Scientist: A lone histidine sits among the helical residues of this site on superoxide dismutase from Pseudomonadota. The binder is a nanobody, numbered sequentially rather than by an antibody scheme.

Target: MKTFVILTRRADGAAEHFKRLAKPEVLHVWQGFADGIVRAVHGLVAGPGAAFELESATFEEARDYIEALPYVRENLLHVQYCALKPFSDYEKLVSA

Starting nanobody: QVQLQESGGGLVQAGGSLRLSCAASGTGFTIIDDGWYRQAPGKEREFVAAIYLYDIIIYADSVKGRFTISRDNAKNTVYLQMNSLKPEDTAVYYCAVVARLRGSRGWYGYWGQGTQVTVSS

Predicted structure:
Amino acid sequence: MKTFVILTRRADGAAEHFKRLAKPEVLHVWQGFADGIVRAVHGLVAGPGAAFELESATFEEARDYIEALPYVRENLLHVQYCALKPFSDYEKLVSA
Amino acid sequence: QVQLQESGGGLVQAGGSLRLSCAASGTGFTIIDDGWYRQAPGKEREFVAAIYLYDIIIYADSVKGRFTISRDNAKNTVYLQMNSLKPEDTAVYYCAVVARLRGSRGWYGYWGQGTQVTVSS
Repeated sequence: MKTFVILTRRADGAAEHFKRLAKPEVLHVWQGFADGIVRAVHGLVAGPGAAFELESATFEEARDYIEALPYVRENLLHVQYCALKPFSDYEKLVSA
Repeated sequence: QVQLQESGGGLVQAGGSLRLSCAASGTGFTIIDDGWYRQAPGKEREFVAAIYLYDIIIYADSVKGRFTISRDNAKNTVYLQMNSLKPEDTAVYYCAVVARLRGSRGWYGYWGQGTQVTVSS
């Protein structure tokens, strides 16, 4: 299943923690691509943050991956999840 | 499931040393990250040191140069060598692990129960 996740920087997060954890965070994201759970990551235009496209067997697997990210473990980010399903309305193009 | 057991805490005089151990037990898991956190009374839990994916080692500024983190992969054990201890290092020290379970794409966080370190002046 596919899960879209928006991560935004918390206003009360200490800048020193972001700097210290930046490399571990990016390496976790890179390993997520290698493991096949991360399909895409993009930065947010509106402010500090990122959007993840995840692929996993369950929503809980997607959530557990995100919760293991260094920035999330240190409570530096707000996290919003959107679990997705296939767009099935294309089936309306097939005559019964 | 992964279970964590810290050991090696205790009472020590300032300037002394302690070595903490955190052994991970269970079956069908691989450790991704190992780390140490601490919590003093009335304070928030704070980061101390970690070994992250690809063997990237990070220390908090307050312990850099005094503490050394290391791992024994054969024993699934992470160590924290604490030298030149100060009364400010007094806290409960928690081991934290991120693990990957066999048959899952998920990464899972685990915490130990904590071990007390007390540094007297």

Colleague: That histidine is H28, and the binder's D33 hydrogen-bonds to it. All structures and outcomes here are computed, with a predicted interface deciding each verdict in place of an assay.

Scientist: The first variant combines Y54I and V98N. In CDR2, Y54 lies against target L27 and hydrogen-bonds to Q31; in CDR3, V98 meets target A68 and R73. What happens?

Colleague: It scores below the start, with no reliable placement. Losing a hydroxyl or putting an amide beside alanine could each be costly.

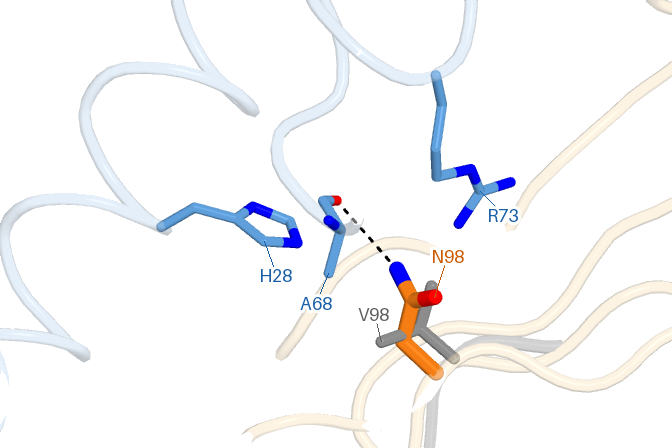
V98N near target H28, A68 and R73, with the old side chain gray, the new orange and target residues blue. The close-ups each come from a single predicted structure, whose polar contacts are dashed; the text goes by what most predictions agree on, which may be fewer bonds.

Scientist: And S104Y in CDR3, where serine hydrogen-bonds to target E61?

Colleague: It scores about level, so the start remains the working design. The tyrosine finds no consistent partner, suggesting that the serine's bond matters little here.

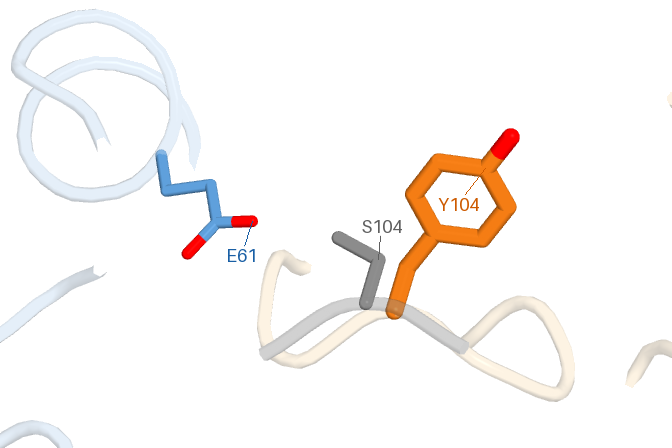
S104Y beside target E61.

Scientist: What about I32T with R105Y? I32 in CDR1 grazes target H28. R105 in CDR3 hydrogen-bonds to the target backbone at G36 and E55, near the like-charged R39.

Colleague: The calculation disfavors the pair and cannot place it confidently. Arginine's backbone bonds may outweigh the repulsion, though I32T could also be responsible.

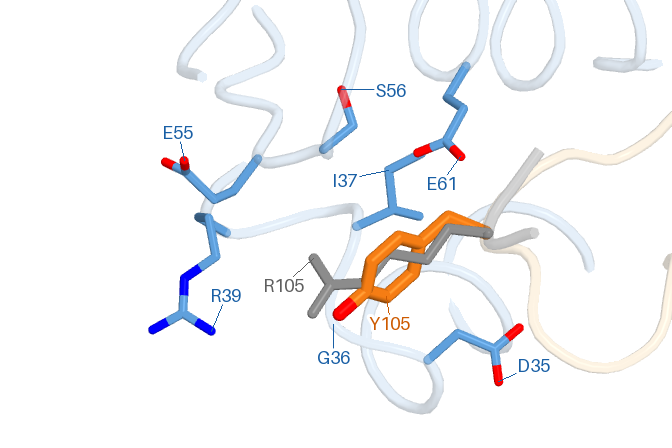
R105Y near target G36, R39 and E55.

Scientist: Next come I58Y and Y108F. I58 in CDR2 rests on target R20 and P24, and Y108 in CDR3 on D64.

Colleague: This scores below the working design, and its position is uncertain. A ring at 58 may crowd the helix, but the substitutions aren't tested separately.

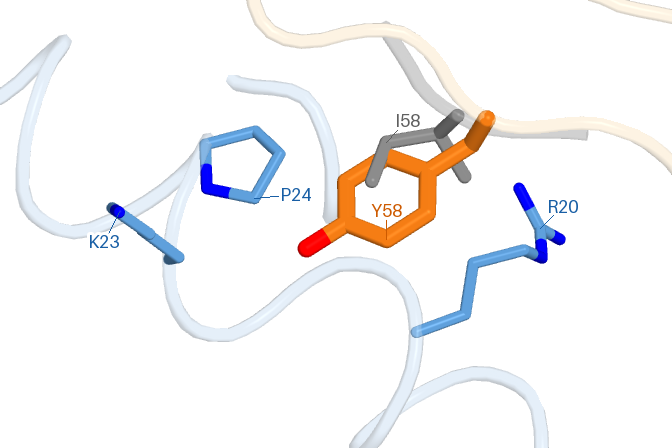
I58Y near target R20, K23 and P24.

Scientist: How about I58V and V98W, replacing the isoleucine on target R20 and P24 and the valine on A68 and R73?

Colleague: The calculation favors them, and both enter the working design. V58 keeps only R20, W98 keeps both partners, and binder D33 gains packing and a salt bridge with target R73. The broad indole may help position that arginine, although the credit belongs to the pair.

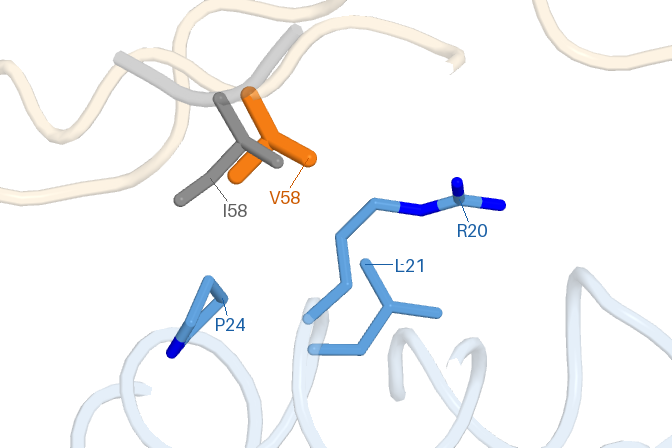
I58V near target R20, L21 and P24.

Scientist: Now S104Y returns with G109T, also in CDR3. The serine bonds to target E61; the glycine has no regular partner.

Colleague: This scores above the working design and replaces it. Y104 lies against target E61 and D64 and hydrogen-bonds to D64, while T109 makes no lasting contact. Binder Y54 loses its bond to Q31, and Y108 its packing on D64. Since S104Y alone was neutral earlier, T109 or the previous substitutions may help seat the ring.

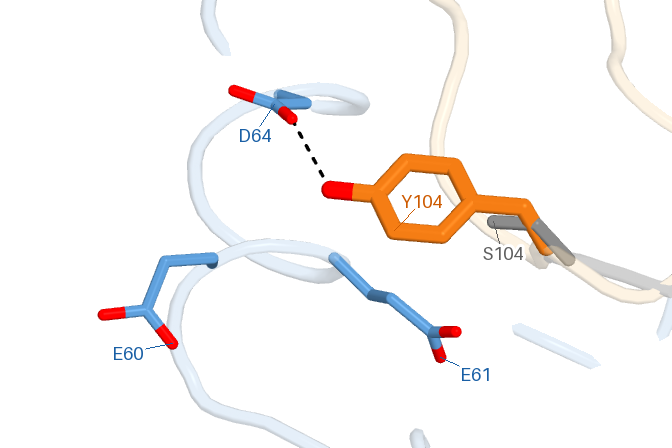
S104Y near target E60, E61 and D64.

Scientist: What of Y52K with Y59G in CDR2? Y52 covers target L21, P24, H28 and P70, while Y59 brushes R20.

Colleague: They score far below, without a dependable pose. Lysine probably suits that largely nonpolar patch poorly, and glycine may loosen the binder's strand.

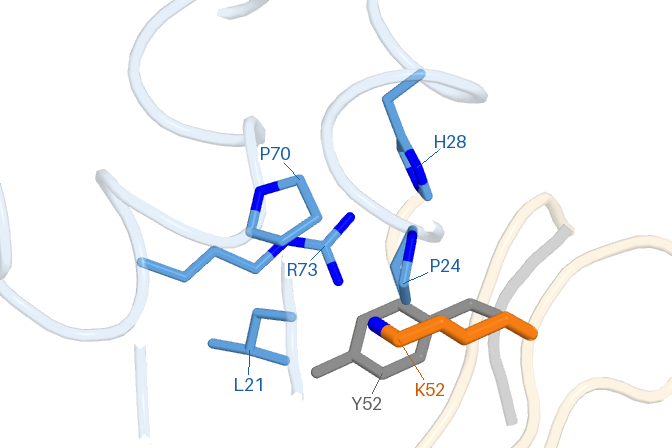
Y52K, overlaid on the earlier design's pose, near target L21, P24, H28 and P70.

Scientist: Suppose Y59F and Y104F remove two hydroxyls. Y59 skims target R20; Y104 contacts E61 and bonds to D64.

Colleague: The variant is disfavored. F59 still skims R20, but F104 retains only a faint touch on E61. The hydroxyl at 104 plausibly anchors the ring among these carboxylates.

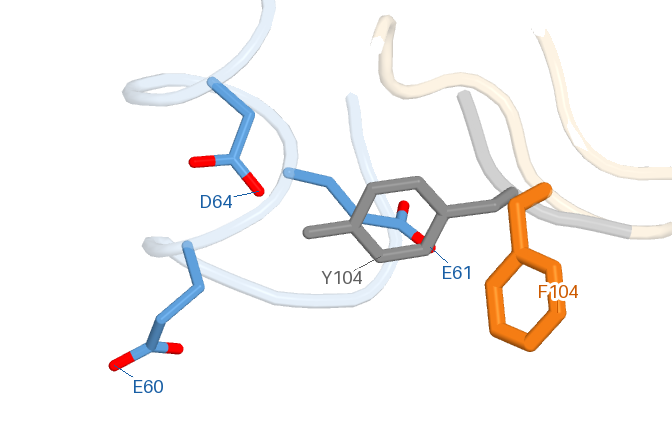
Y104F near target E60, E61 and D64.

Scientist: And Y54R with Y104F, changing the tyrosine on target L27 and the one on E61 and D64?

Colleague: That scores below the working design. R54 has no stable contact, and F104 hardly reaches E61. Binder L53 shifts from target Q31 to L27, and R105 loses its bond to G36. Arginine may be a poor cover for leucine, but Y104F confounds the comparison.

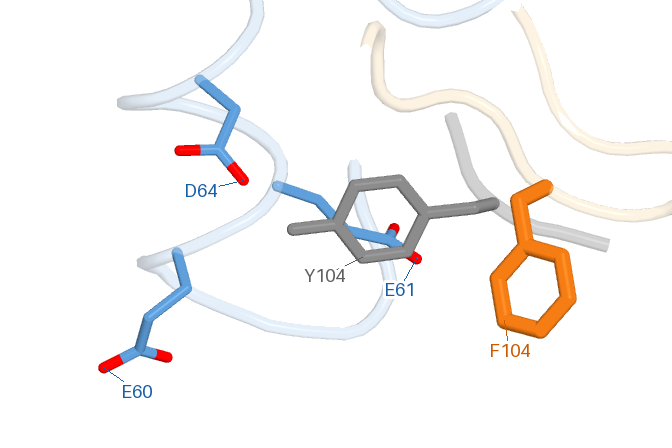
Y104F beside target E60, E61 and D64.

Scientist: Then W98Y with Y104F? W98 lies on target A68 and R73, and Y104 on E61 and D64.

Colleague: The calculation strongly disfavors this. Y98 keeps both partners and binder Y52 gains R73, while F104 again just grazes E61. The drop exceeds those of the other Y104F pairs, hinting that the larger indole matters, though the contacts don't show why.

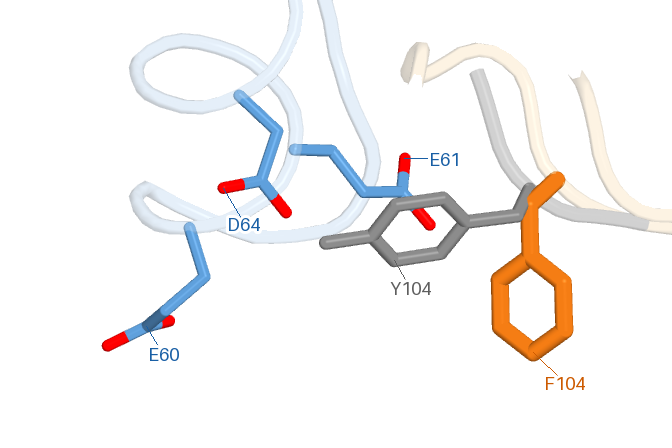
Y104F with target E60, E61 and D64.

Scientist: Consider D33Y and Y104S. D33 in CDR1 bonds to target H28 and pairs with R73; Y104 bonds to D64.

Colleague: The variant scores far below, and no trustworthy arrangement emerges. Tyrosine cannot supply aspartate's charge, and serine has less reach than tyrosine, so both ends of the interface may suffer.

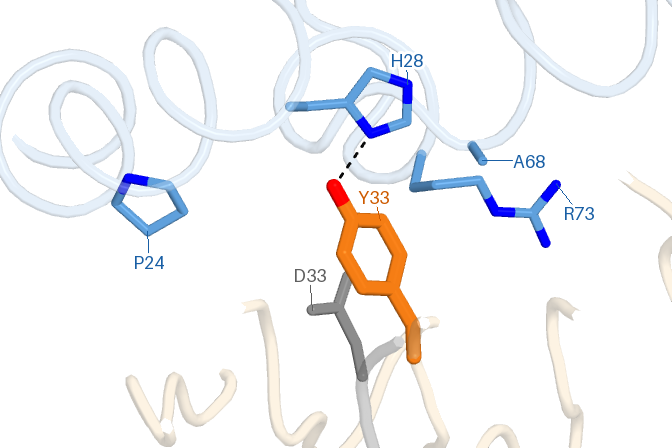
D33Y near target P24, H28, A68 and R73.

Scientist: What does Y108V do alone? That tyrosine now only brushes target D64.

Colleague: It is favored and joins the working design. Valine touches D64 just as lightly, so contacts don't explain the gain. Perhaps a small, branched residue suits the loop's base.

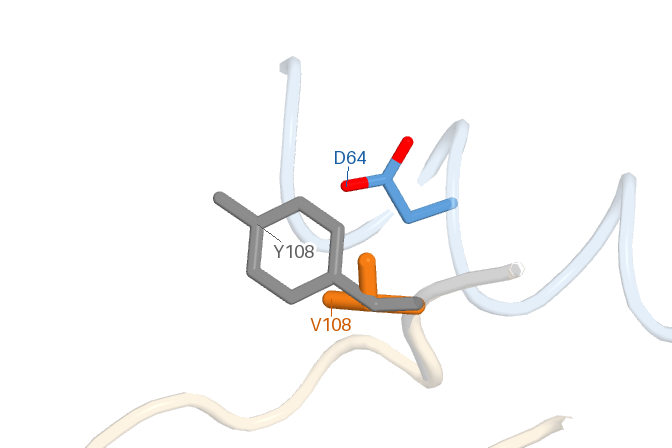
Y108V beside target D64.

Scientist: Next, W98Y with R105Q. W98 meets target A68 and R73. R105 lies along G36 and I37, bonds to the backbone of G36 and E55, and reaches E61 through its own backbone.

Colleague: These score far below the working design, with the placement left unresolved. Glutamine is shorter and uncharged, so it may miss those backbone oxygens, but W98Y could account for much of the loss.

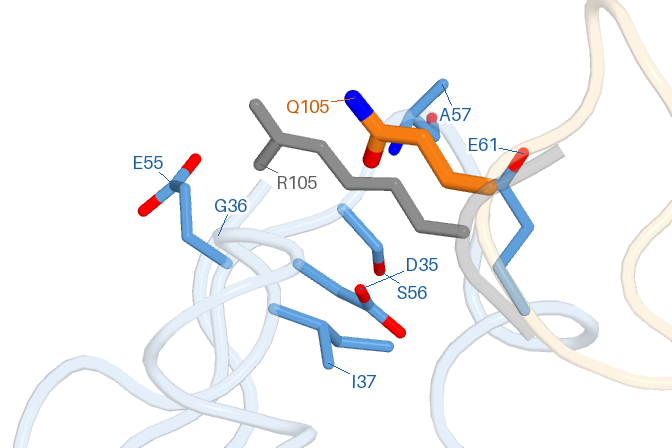
R105Q, overlaid on the earlier design's pose, near target G36, I37, E55 and E61.

Scientist: How do I56V and Y104I fare? I56 in CDR2 rests on target K23 and P24, and Y104 on E61 and D64.

Colleague: They are heavily disfavored. V56 keeps both partners, whereas I104 keeps only E61, and binder R105 loses its backbone bond to E61. That points tentatively to position 104, where isoleucine offers D64 no hydrogen bond.

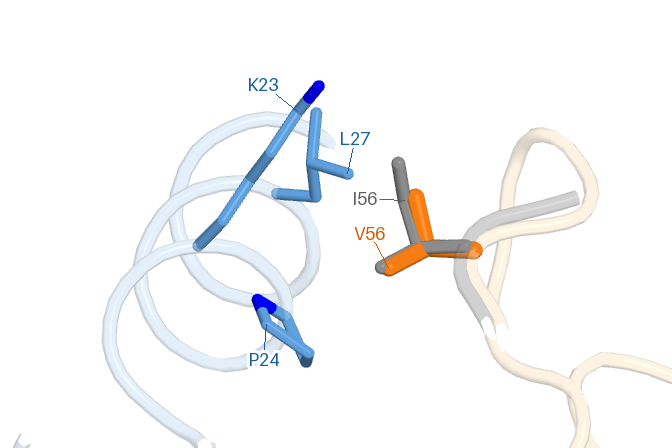
I56V near target K23, P24 and L27.

Scientist: And Y104S with G106F? Y104 holds target E61 and D64, while G106 in CDR3 lightly touches I37, E61, D64 and Y65.

Colleague: The pair scores far below. F106 meets target E60, E61 and D64, but S104 has no persistent contact. Binder R100 loses packing on D35, W107 its bond to D35, and R105 its backbone bond to E61. The added ring may pry the loop away.

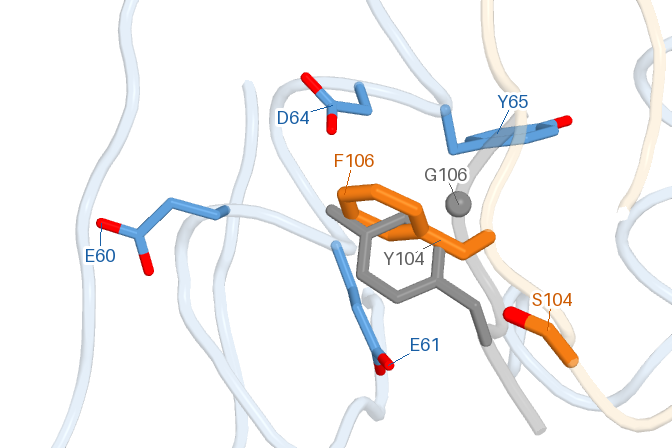
G106F and Y104S near target E60, E61, D64 and Y65.

Scientist: What about V58D alone, where valine rests against target R20?

Colleague: The calculation disfavors it. D58 forms a salt bridge with R20, and binder Y104 gains a bond to E60's backbone. However, the binder's framework D61 loses its own bridge to R20, F47 loses target E74, and I56 loses P24. The new charge seems to displace an existing pairing.

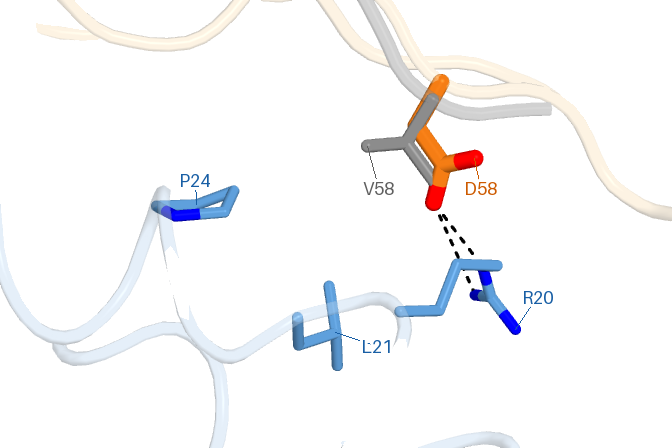
V58D near target R20, L21 and P24.

Scientist: Take L53Y with R105W. L53 in CDR2 sits on target H28 and Q31; R105 bonds to the backbone at G36 and E55.

Colleague: This scores far below the working design. Y53 bonds to Q31 but leaves H28, and binder Y104 gains a bond to E60's backbone. W105 contacts target I37, E55, S56 and E61 without arginine's side-chain bonds. The added bulk apparently cannot make up for those losses.

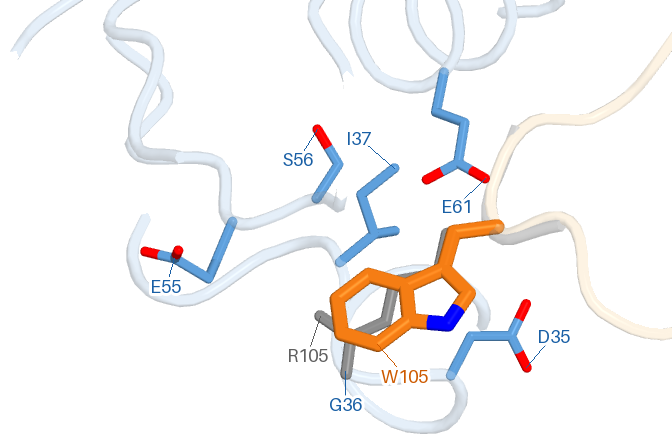
R105W near target G36, I37, E55, S56 and E61.

Scientist: And Y52F with Y104H? Y52 covers target L21, P24 and P70, and Y104 packs against E61 and D64, bonding to the latter.

Colleague: The variant is disfavored. F52 keeps its partners and adds H28. H104 still bonds to D64 but packs only against E61, and binder R105 loses its backbone bond there. A hydrogen bond at 104 may be insufficient without tyrosine's reach, though Y52F could contribute.

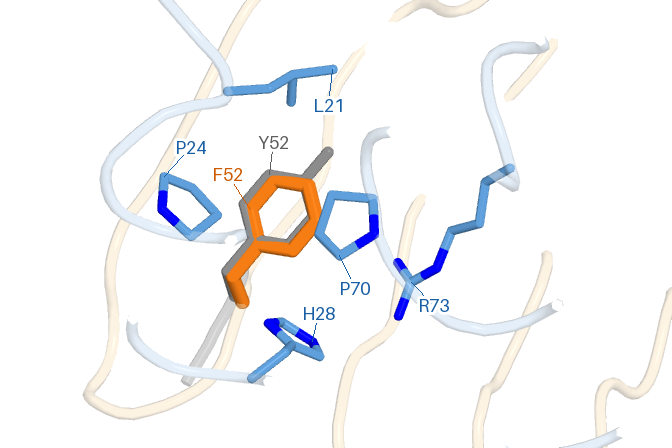
Y52F near target L21, P24, H28 and P70.

Scientist: Which design comes out best?

Colleague: The one carrying I58V, V98W, S104Y, Y108V and G109T. It scores far above the start, with a moderately confident predicted interface.

Final nanobody: QVQLQESGGGLVQAGGSLRLSCAASGTGFTIIDDGWYRQAPGKEREFVAAIYLYDIIVYADSVKGRFTISRDNAKNTVYLQMNSLKPEDTAVYYCAVWARLRGYRGWVTYWGQGTQVTVSS

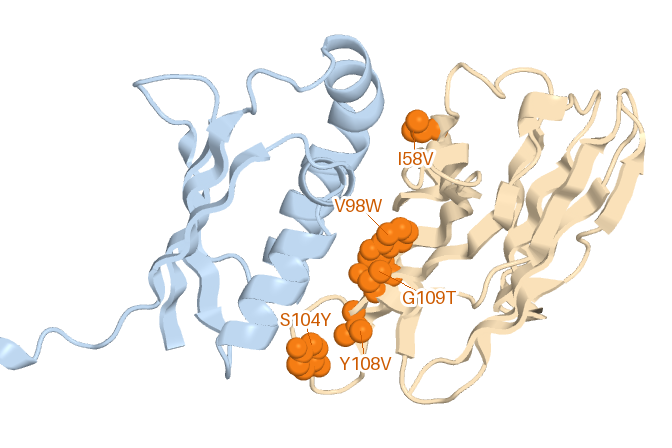
The final complex, with the target pale blue, the binder pale orange and changed side chains as orange spheres.

Scientist: So what does this target want from a binder?

Colleague: The predictions favor nonpolar cover on the helix from target R20 to Q31, supplied by binder Y52, L53, Y54, I56 and a small, uncharged V58. They favor aspartate at 33 between target H28 and R73, with tryptophan at 98 alongside. The acidic face suits tyrosine at 104, which both packs and bonds to target D64, and the G36 and E55 backbone suits arginine at 105. Binder R100 and W107 hold target D35 in the best design, though neither is varied. Valine is preferred to tyrosine at 108.

Most of this rests on paired substitutions, so individual roles remain inferences. The predictions argue against bulk at 106, charge at 52, trading hydrogen bonds for ring surface at 105, and an acid at 58 that competes for target R20.